Engineer: The target is the addiction module toxin RelE from Ignavibacteriota.

Target sequence: MAGKKRVFFNETPIKPAHGRAIYKVYFVAEGNSSTVMEAFNAFDEDTKEKIKALIINMATHENYQSPQIKYSLSGYSYGEIRPKPHRFFFFQKCGKNYIFFDYILKKRNTLPDRIYKNINIKKEKYEKEFEEFIKGLQ

Starting binder sequence: EVDFFEIARATYALRRILYRTRNDDSEEARRKRRMARRFIRELQSPSGDIERVYNQVIRFVREN

Structure prediction before any mutation:
């Protein structure tokens, strides 16, 4: 309670070239920093465009499929998008919402299970916070 | 051109202003919160001039 950093869910509109977005997209920040927004801001333009295209398609189409998207990791209820070598983690909650909440640079072919378990701890926290955030908007 | 990541960062800056001033009852603080809420709505509007709104938001955040 005291000393706990504030969690922010930062919505951005998705404007596809055709049609309209059917999902809302949020990027998580906590206190004065955001792992996902800081990672994105550091990429070159080609990498940024690849990530944007993936997210635009996810938000614009029901059940969009790509080799670069895993909607649910085995054993978990969160997914990832994978524009090599980057991994962006997201969950879906409270209707048609994507919440992007974490990022890692995958330096190896395999990562320890502990990494995914730690991401899951963050996911559980942010999922609960998101439910409260949505109630406060209504 | 302003992309959706830039819009998310602008929204974040505005929400921080709302949070930092939440317990300040001065007229200046209330005005800042009203402006921040209005800007958040404008950034999310599909019909607005996003480039102009974004530039207004960046200026507002720098001044507050």
């Amino acid at each position: 309670m005291a000393g706990k950093k504030r969690v922010f869910f930062n919505e951005t509109p998705i404007k596809p070239a055709h049609g309209r977005a059917i999902y809302k997209v949020y990027f998580v920040a906590e206190g004065n920093s955001s792992t996902v927004m800081e990672a994105f801001n550091a990429f070159d333009e080609d990498t940024k465009e690849k990530i944007k295209a993936l997210i635009i398609n996810m938000a614009t189409h029901e059940n969009y499929q790509s080799p670069q998207i895993k909607y649910s990791l085995s054993g978990y209820s969160y997914g990832e998008i994978r524009p090599k070598p980057h991994r962006f983690f997201f969950f879906q909650k409270c209707g048609k919402n994507y919440i992007f909440f974490d990022y890692i640079l995958k330096k190896r072919n395999t990562l320890p299970d502990r990494i995914y378990k730690n991401i899951n701890i963050k996911k559980e926290k942010y999922e609960k916070e998101f439910e409260e955030f949505i109630k406060g908007l209504q | 051109e302003v992309d959706f990541f830039e819009i998310a960062r602008a929204t974040y800056a505005l929400r921080r202003i709302l949070y930092r001033t939440r317990n300040d009852d001065s007229e200046e603080a209330r005005r800042k919160r009203r402006m921040a809420r209005r800007f958040i709505r404008e950034l999310q509007s599909p019909s607005g001039d996003i480039e102009r709104v974004y530039n207004q938001v960046i200026r507002f955040v720098r001044e507050n």

Analyst: Every complex here is a computed model, and every binding outcome is a prediction rather than a measurement.

Engineer: Say whether A8G in the binder raises binding.

Analyst: It doesn't; predicted binding falls sharply. A8, in the binder's first helix, rests against target F27, and with glycine there the binder has no reliable placement. Glycine removes the methyl group and makes a helix more flexible, and either could be responsible. The starting design remains the parent, the best design so far.

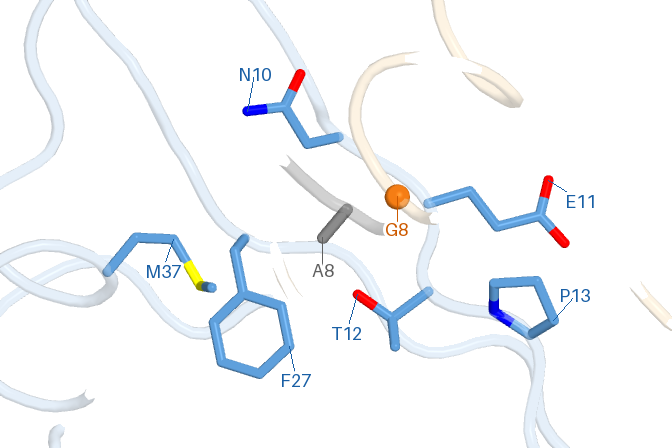
Binder A8G near target T12, F27 and M37, with the old side chain gray, the new one orange and target residues blue. The close-ups each come from a single predicted structure, whose polar contacts are dashed; a bond that most other predictions lack is treated as absent in the text.

Engineer: How would binding shift if the binder took on F4Q?

Analyst: It would likely weaken a great deal. F4, early in the first helix, lies among target T12, I14, F27, K52, I55 and I56, and its backbone hydrogen-bonds to T12. The variant yields no dependable complex, probably because polar glutamine suits this largely hydrophobic pocket poorly. F4 stays.

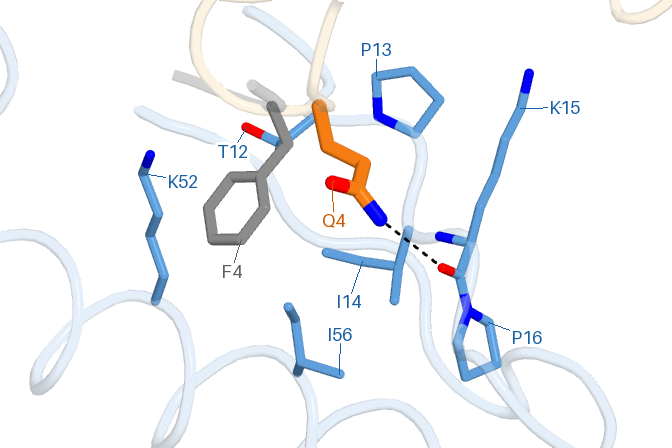
Binder F4Q beside target T12, I14, K52 and I56.

Engineer: Should I expect Q44L+G48E to leave binding intact, or change it?

Analyst: Expect a change for the better, making this the new parent. In the binder's second helix, Q44 only grazes target E11 and P13, whereas L44 settles against E11 and T12. In the following loop, G48 brushes target K15, while E48 finds no lasting partner. Leucine's closer packing is a plausible cause, but this step doesn't separate the substitutions.

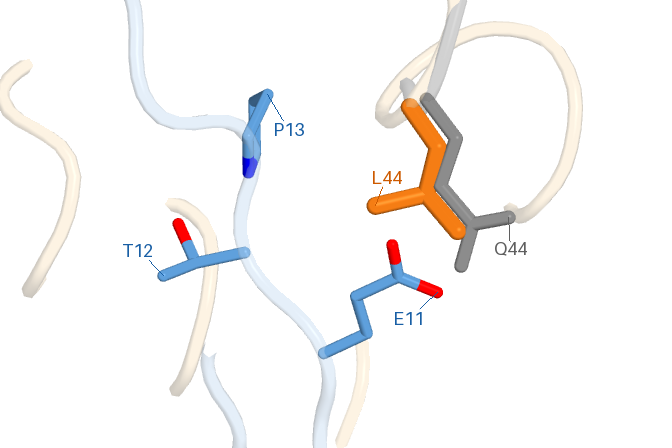
Binder Q44L with target E11, T12 and P13.

Engineer: Would Y12H be a gain or a loss for binding?

Analyst: A predicted gain, and it is carried forward. From the middle of the first helix, both rings contact target F8, N10, A29 and M37 and hydrogen-bond to the backbone of G31. Histidine gives up tyrosine's bond to the target's S33 backbone but reaches N32, which binder R16 now also touches and hydrogen-bonds to. The smaller ring may let this target loop fit more closely.

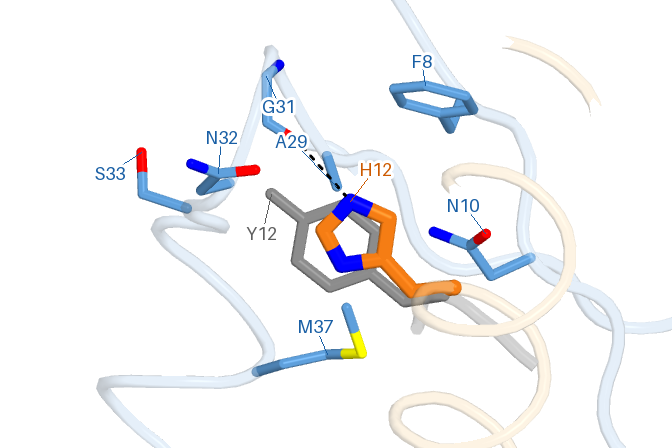
Binder Y12H among target F8, N10, G31, N32 and S33.

Engineer: Say whether A8K+S45T raises binding.

Analyst: It doesn't; it is predicted to lower it severely, so the parent stands. Binder A8 meets target F27, and loop residue S45 skims target K15, but the variant can't be placed with confidence. I suspect a long, charged lysine doesn't fit where alanine sits, though S45T could contribute.

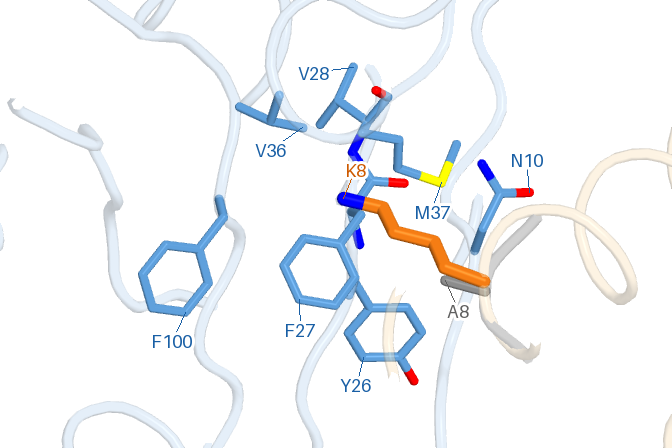
Binder A8K, laid onto the parent's pose, near target N10, F27, M37 and F100.

Engineer: How would binding shift with Y19R+L44D?

Analyst: It would likely become much weaker, and neither is kept. Y19, in the first helix, lies against target R6 and F8, and binder L44 against target E11 and T12. The variant has no trustworthy pose to inspect. Each substitution would bring like charges together, arginine near target R6 and aspartate near target E11, so either could be at fault.

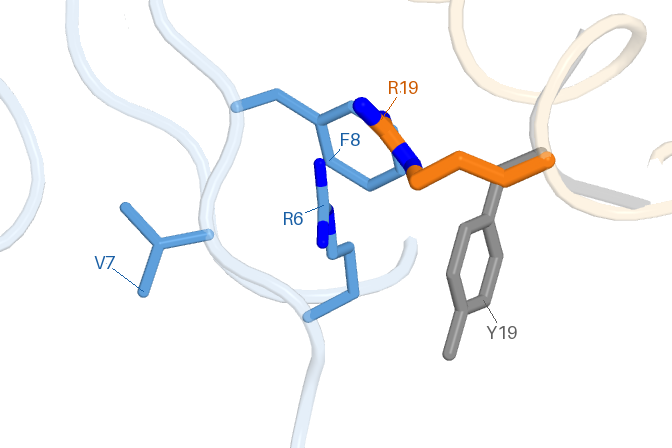
Binder Y19R, laid onto the parent's pose, beside target R6, V7 and F8.

Engineer: Should I expect R9P to leave binding intact, or change it?

Analyst: Change it, for the worse, according to the prediction. In this parent, R9 on the first helix touches target M37 and hydrogen-bonds to N41; proline keeps only the M37 contact. Binder F5 also trades target F27 for K48, and binder T11 loses its packing against target N10. Those wider shifts suggest that proline distorts the helix. R9 stays.

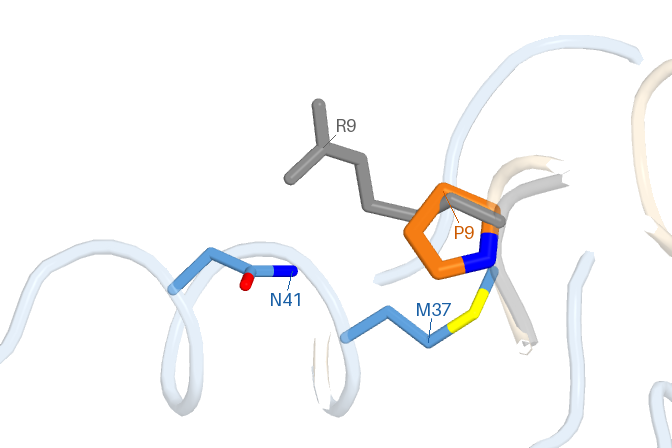
Binder R9P with target M37 and N41.

Engineer: Would D3M be a gain or a loss?

Analyst: A loss in predicted binding, so it is dropped. D3, just ahead of the first helix, forms a salt bridge with target K52, while methionine holds no stable contact. Binder F4 also loses target I56, and binder F5 exchanges target I51 for K48. The charge pair probably helps seat these aromatic neighbours.

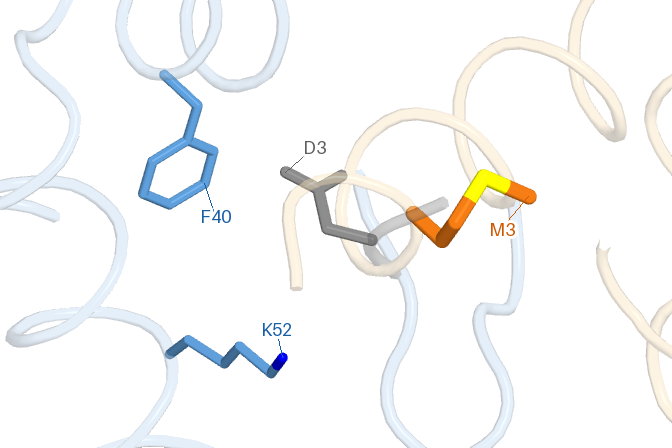
Binder D3M near target F40 and K52.

Engineer: Say whether R16Q raises binding.

Analyst: It doesn't; computed binding drops steeply, and the parent is unchanged. R16, in the first helix, leans on target F8 and N32 and hydrogen-bonds to N32. Glutamine retains the F8 contact and the hydrogen bond, giving up the packing against N32 and the positive charge. So small a change in contacts doesn't readily explain so large a loss.

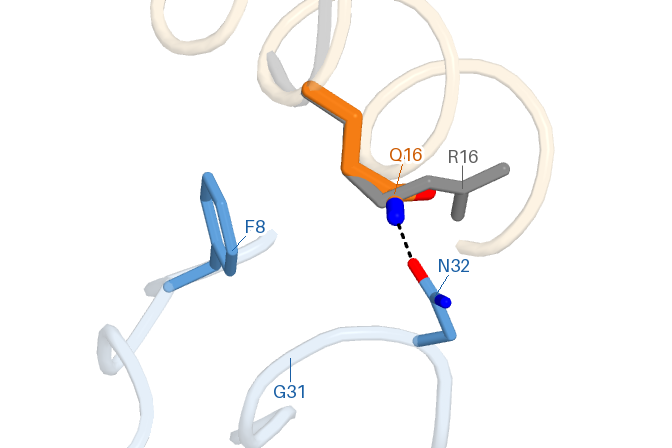
Binder R16Q beside target F8, G31 and N32.

Engineer: How would binding shift if the binder took on L44I?

Analyst: It would probably stay about the same. Leucine on the second helix meets target E11 and T12, while isoleucine meets only E11. A similarly sized hydrophobic side chain seems to serve, but with no clear advantage the parent keeps L44.

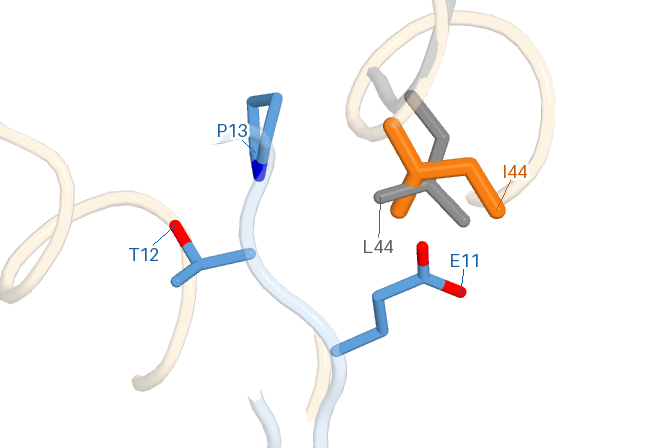
Binder L44I with target E11, T12 and P13.

Engineer: Should I expect R15N to leave binding intact, or change it?

Analyst: Expect it to improve, and this becomes the parent. R15, in the first helix, contacts target F8 and F133. Asparagine lets go of F133, keeps F8 and adds a hydrogen bond to target N10, while binder L44 gains contact with target P13. The short amide appears well placed to pair with N10, which may outweigh arginine's longer reach.

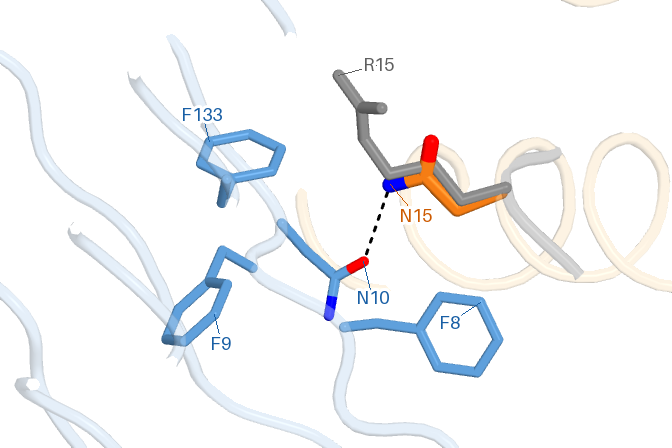
Binder R15N among target F8, N10 and F133.

Engineer: Would A8L+R9Q be a gain or a loss?

Analyst: A large predicted loss, so neither is adopted. Leucine extends beyond alanine's contact with target F27 to N10 and T12, while Q9 only brushes target N41 and M37, where arginine rests firmly on M37. Binder D3 loses its salt bridge to target K52 and ends up near the like-charged target E45. The backbone bond from binder F4 to target T12 also goes. The start of the helix seems to be displaced, though either substitution could be involved.

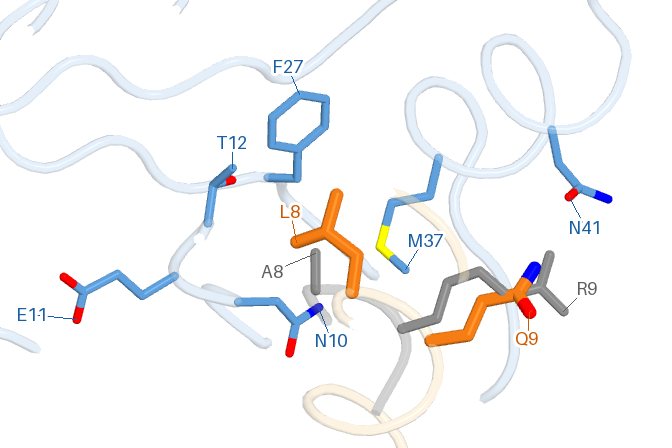
Binder A8L+R9Q near target N10, T12, F27, M37 and N41.

Engineer: Say whether A8L alone raises binding.

Analyst: It doesn't; predicted binding is again far weaker, so leucine does harm without R9Q. It still adds contacts with target N10 and T12, but binder F4 loses target I14 and I55, and binder D3 no longer packs against target K52. The extra bulk may lever F4 partly out of its pocket. Together with glycine and the lysine-containing variant, this suggests a space suited to a methyl group. A8 stays.

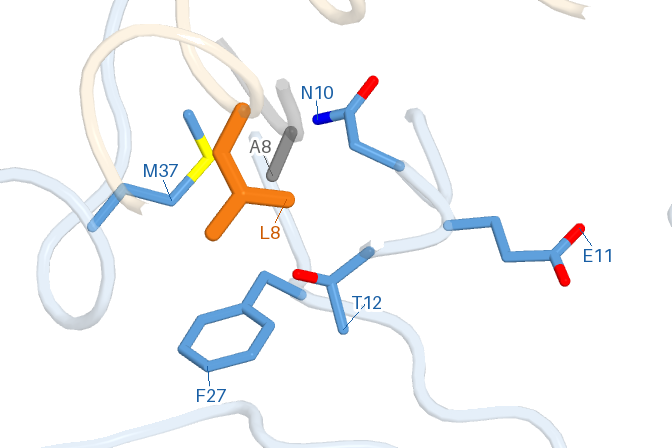
Binder A8L beside target N10, T12 and F27.

Engineer: How would binding shift with T11I+H12Y?

Analyst: It would likely weaken, so the parent holds. In the first helix, isoleucine keeps T11's contact with target N10 but lacks a hydroxyl, and the hydrogen bond to the target's E11 backbone disappears. Tyrosine regains the bond to the target's S33 backbone and loses contact with N32. Undoing the favourable Y12H could account for the result, so the effect of T11I itself is uncertain.

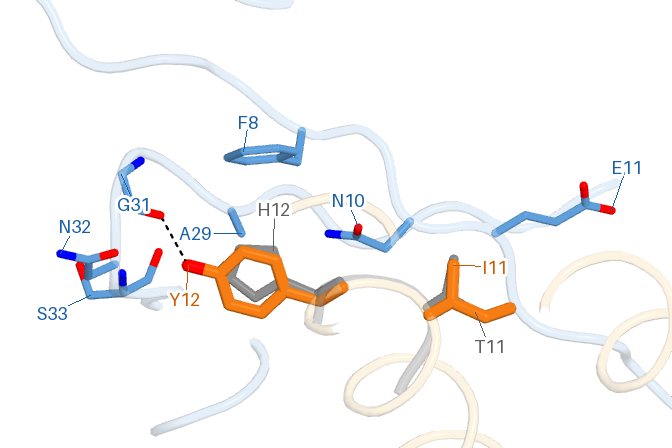
Binder T11I+H12Y with target N10, E11, G31, N32 and S33.

Engineer: Should I expect F4M to leave binding intact, or change it?

Analyst: Leave it essentially intact, as modelled. Methionine preserves the backbone bond to target T12 and the packing with T12, K52, I55 and I56, though it misses I14 and F27. Set beside F4Q, this suggests the pocket needs hydrophobic bulk more than an aromatic ring. The parent retains F4.

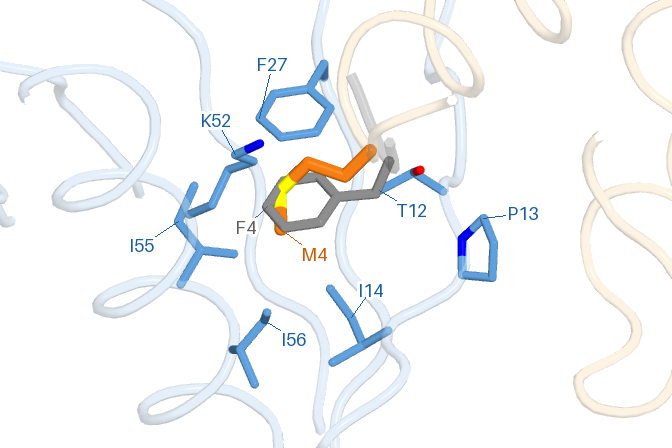
Binder F4M among target T12, I14, F27, K52, I55 and I56.

Engineer: Would R16I be a gain or a loss?

Analyst: Neither one; predicted binding is about level, and R16 stays. Isoleucine packs against target F8 and N32 without arginine's hydrogen bond, and binder L44 slips off target P13. Neither the charge nor that bond looks essential, then. Arginine and isoleucine share the packing against N32 that glutamine lacks, which may be what matters, although R16Q comes from an earlier parent.

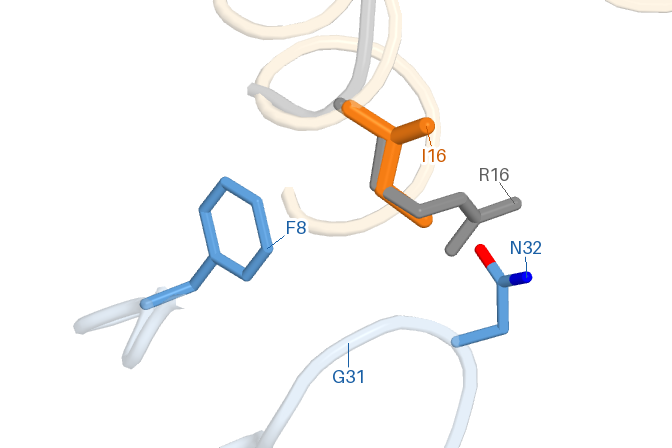
Binder R16I beside target F8, G31 and N32.

Engineer: Which design comes out best overall?

Analyst: The one carrying Y12H+R15N+Q44L+G48E. It is predicted to bind far better than the starting design, and its interface is modelled with confidence.

Final binder sequence: EVDFFEIARATHALNRILYRTRNDDSEEARRKRRMARRFIRELLSPSEDIERVYNQVIRFVREN

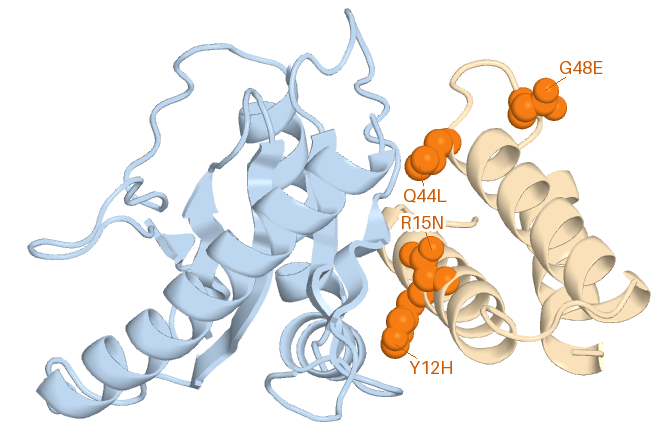
The whole final complex, with the target pale blue, the binder pale orange and the side chains that differ from the start as orange spheres.

Engineer: What does this target want from a binder?

Analyst: The predictions favor an interface carried mainly by the binder's first helix. At its start, they favor an acidic D3 paired with target K52, and a large hydrophobic residue, phenylalanine or methionine, at position 4 beside target I55 and I56. Binder F5 extends that patch to target F27, F40 and I51, though no step varies it. Position 8, facing target F27, does best as alanine.

Farther along, the favored residues combine packing with hydrogen bonds: binder H12 to the target's G31 backbone, binder N15 to target N10 and, less certainly, binder T11 to the target's E11 backbone. Position 16 accepts arginine or isoleucine, both lying against target F8 and N32, and binder Y19 covers target R6 and F8. On the second helix, leucine or isoleucine at position 44 suits the surface around target E11.

The predictions argue against glycine or bulk at binder position 8, glutamine at 4 or 16, proline at 9, and giving up the salt bridge at 3. Like charges facing target R6 and E11 also look unfavourable, though they appear only together. Added contacts at one position are best weighed against what the rest of the helix loses.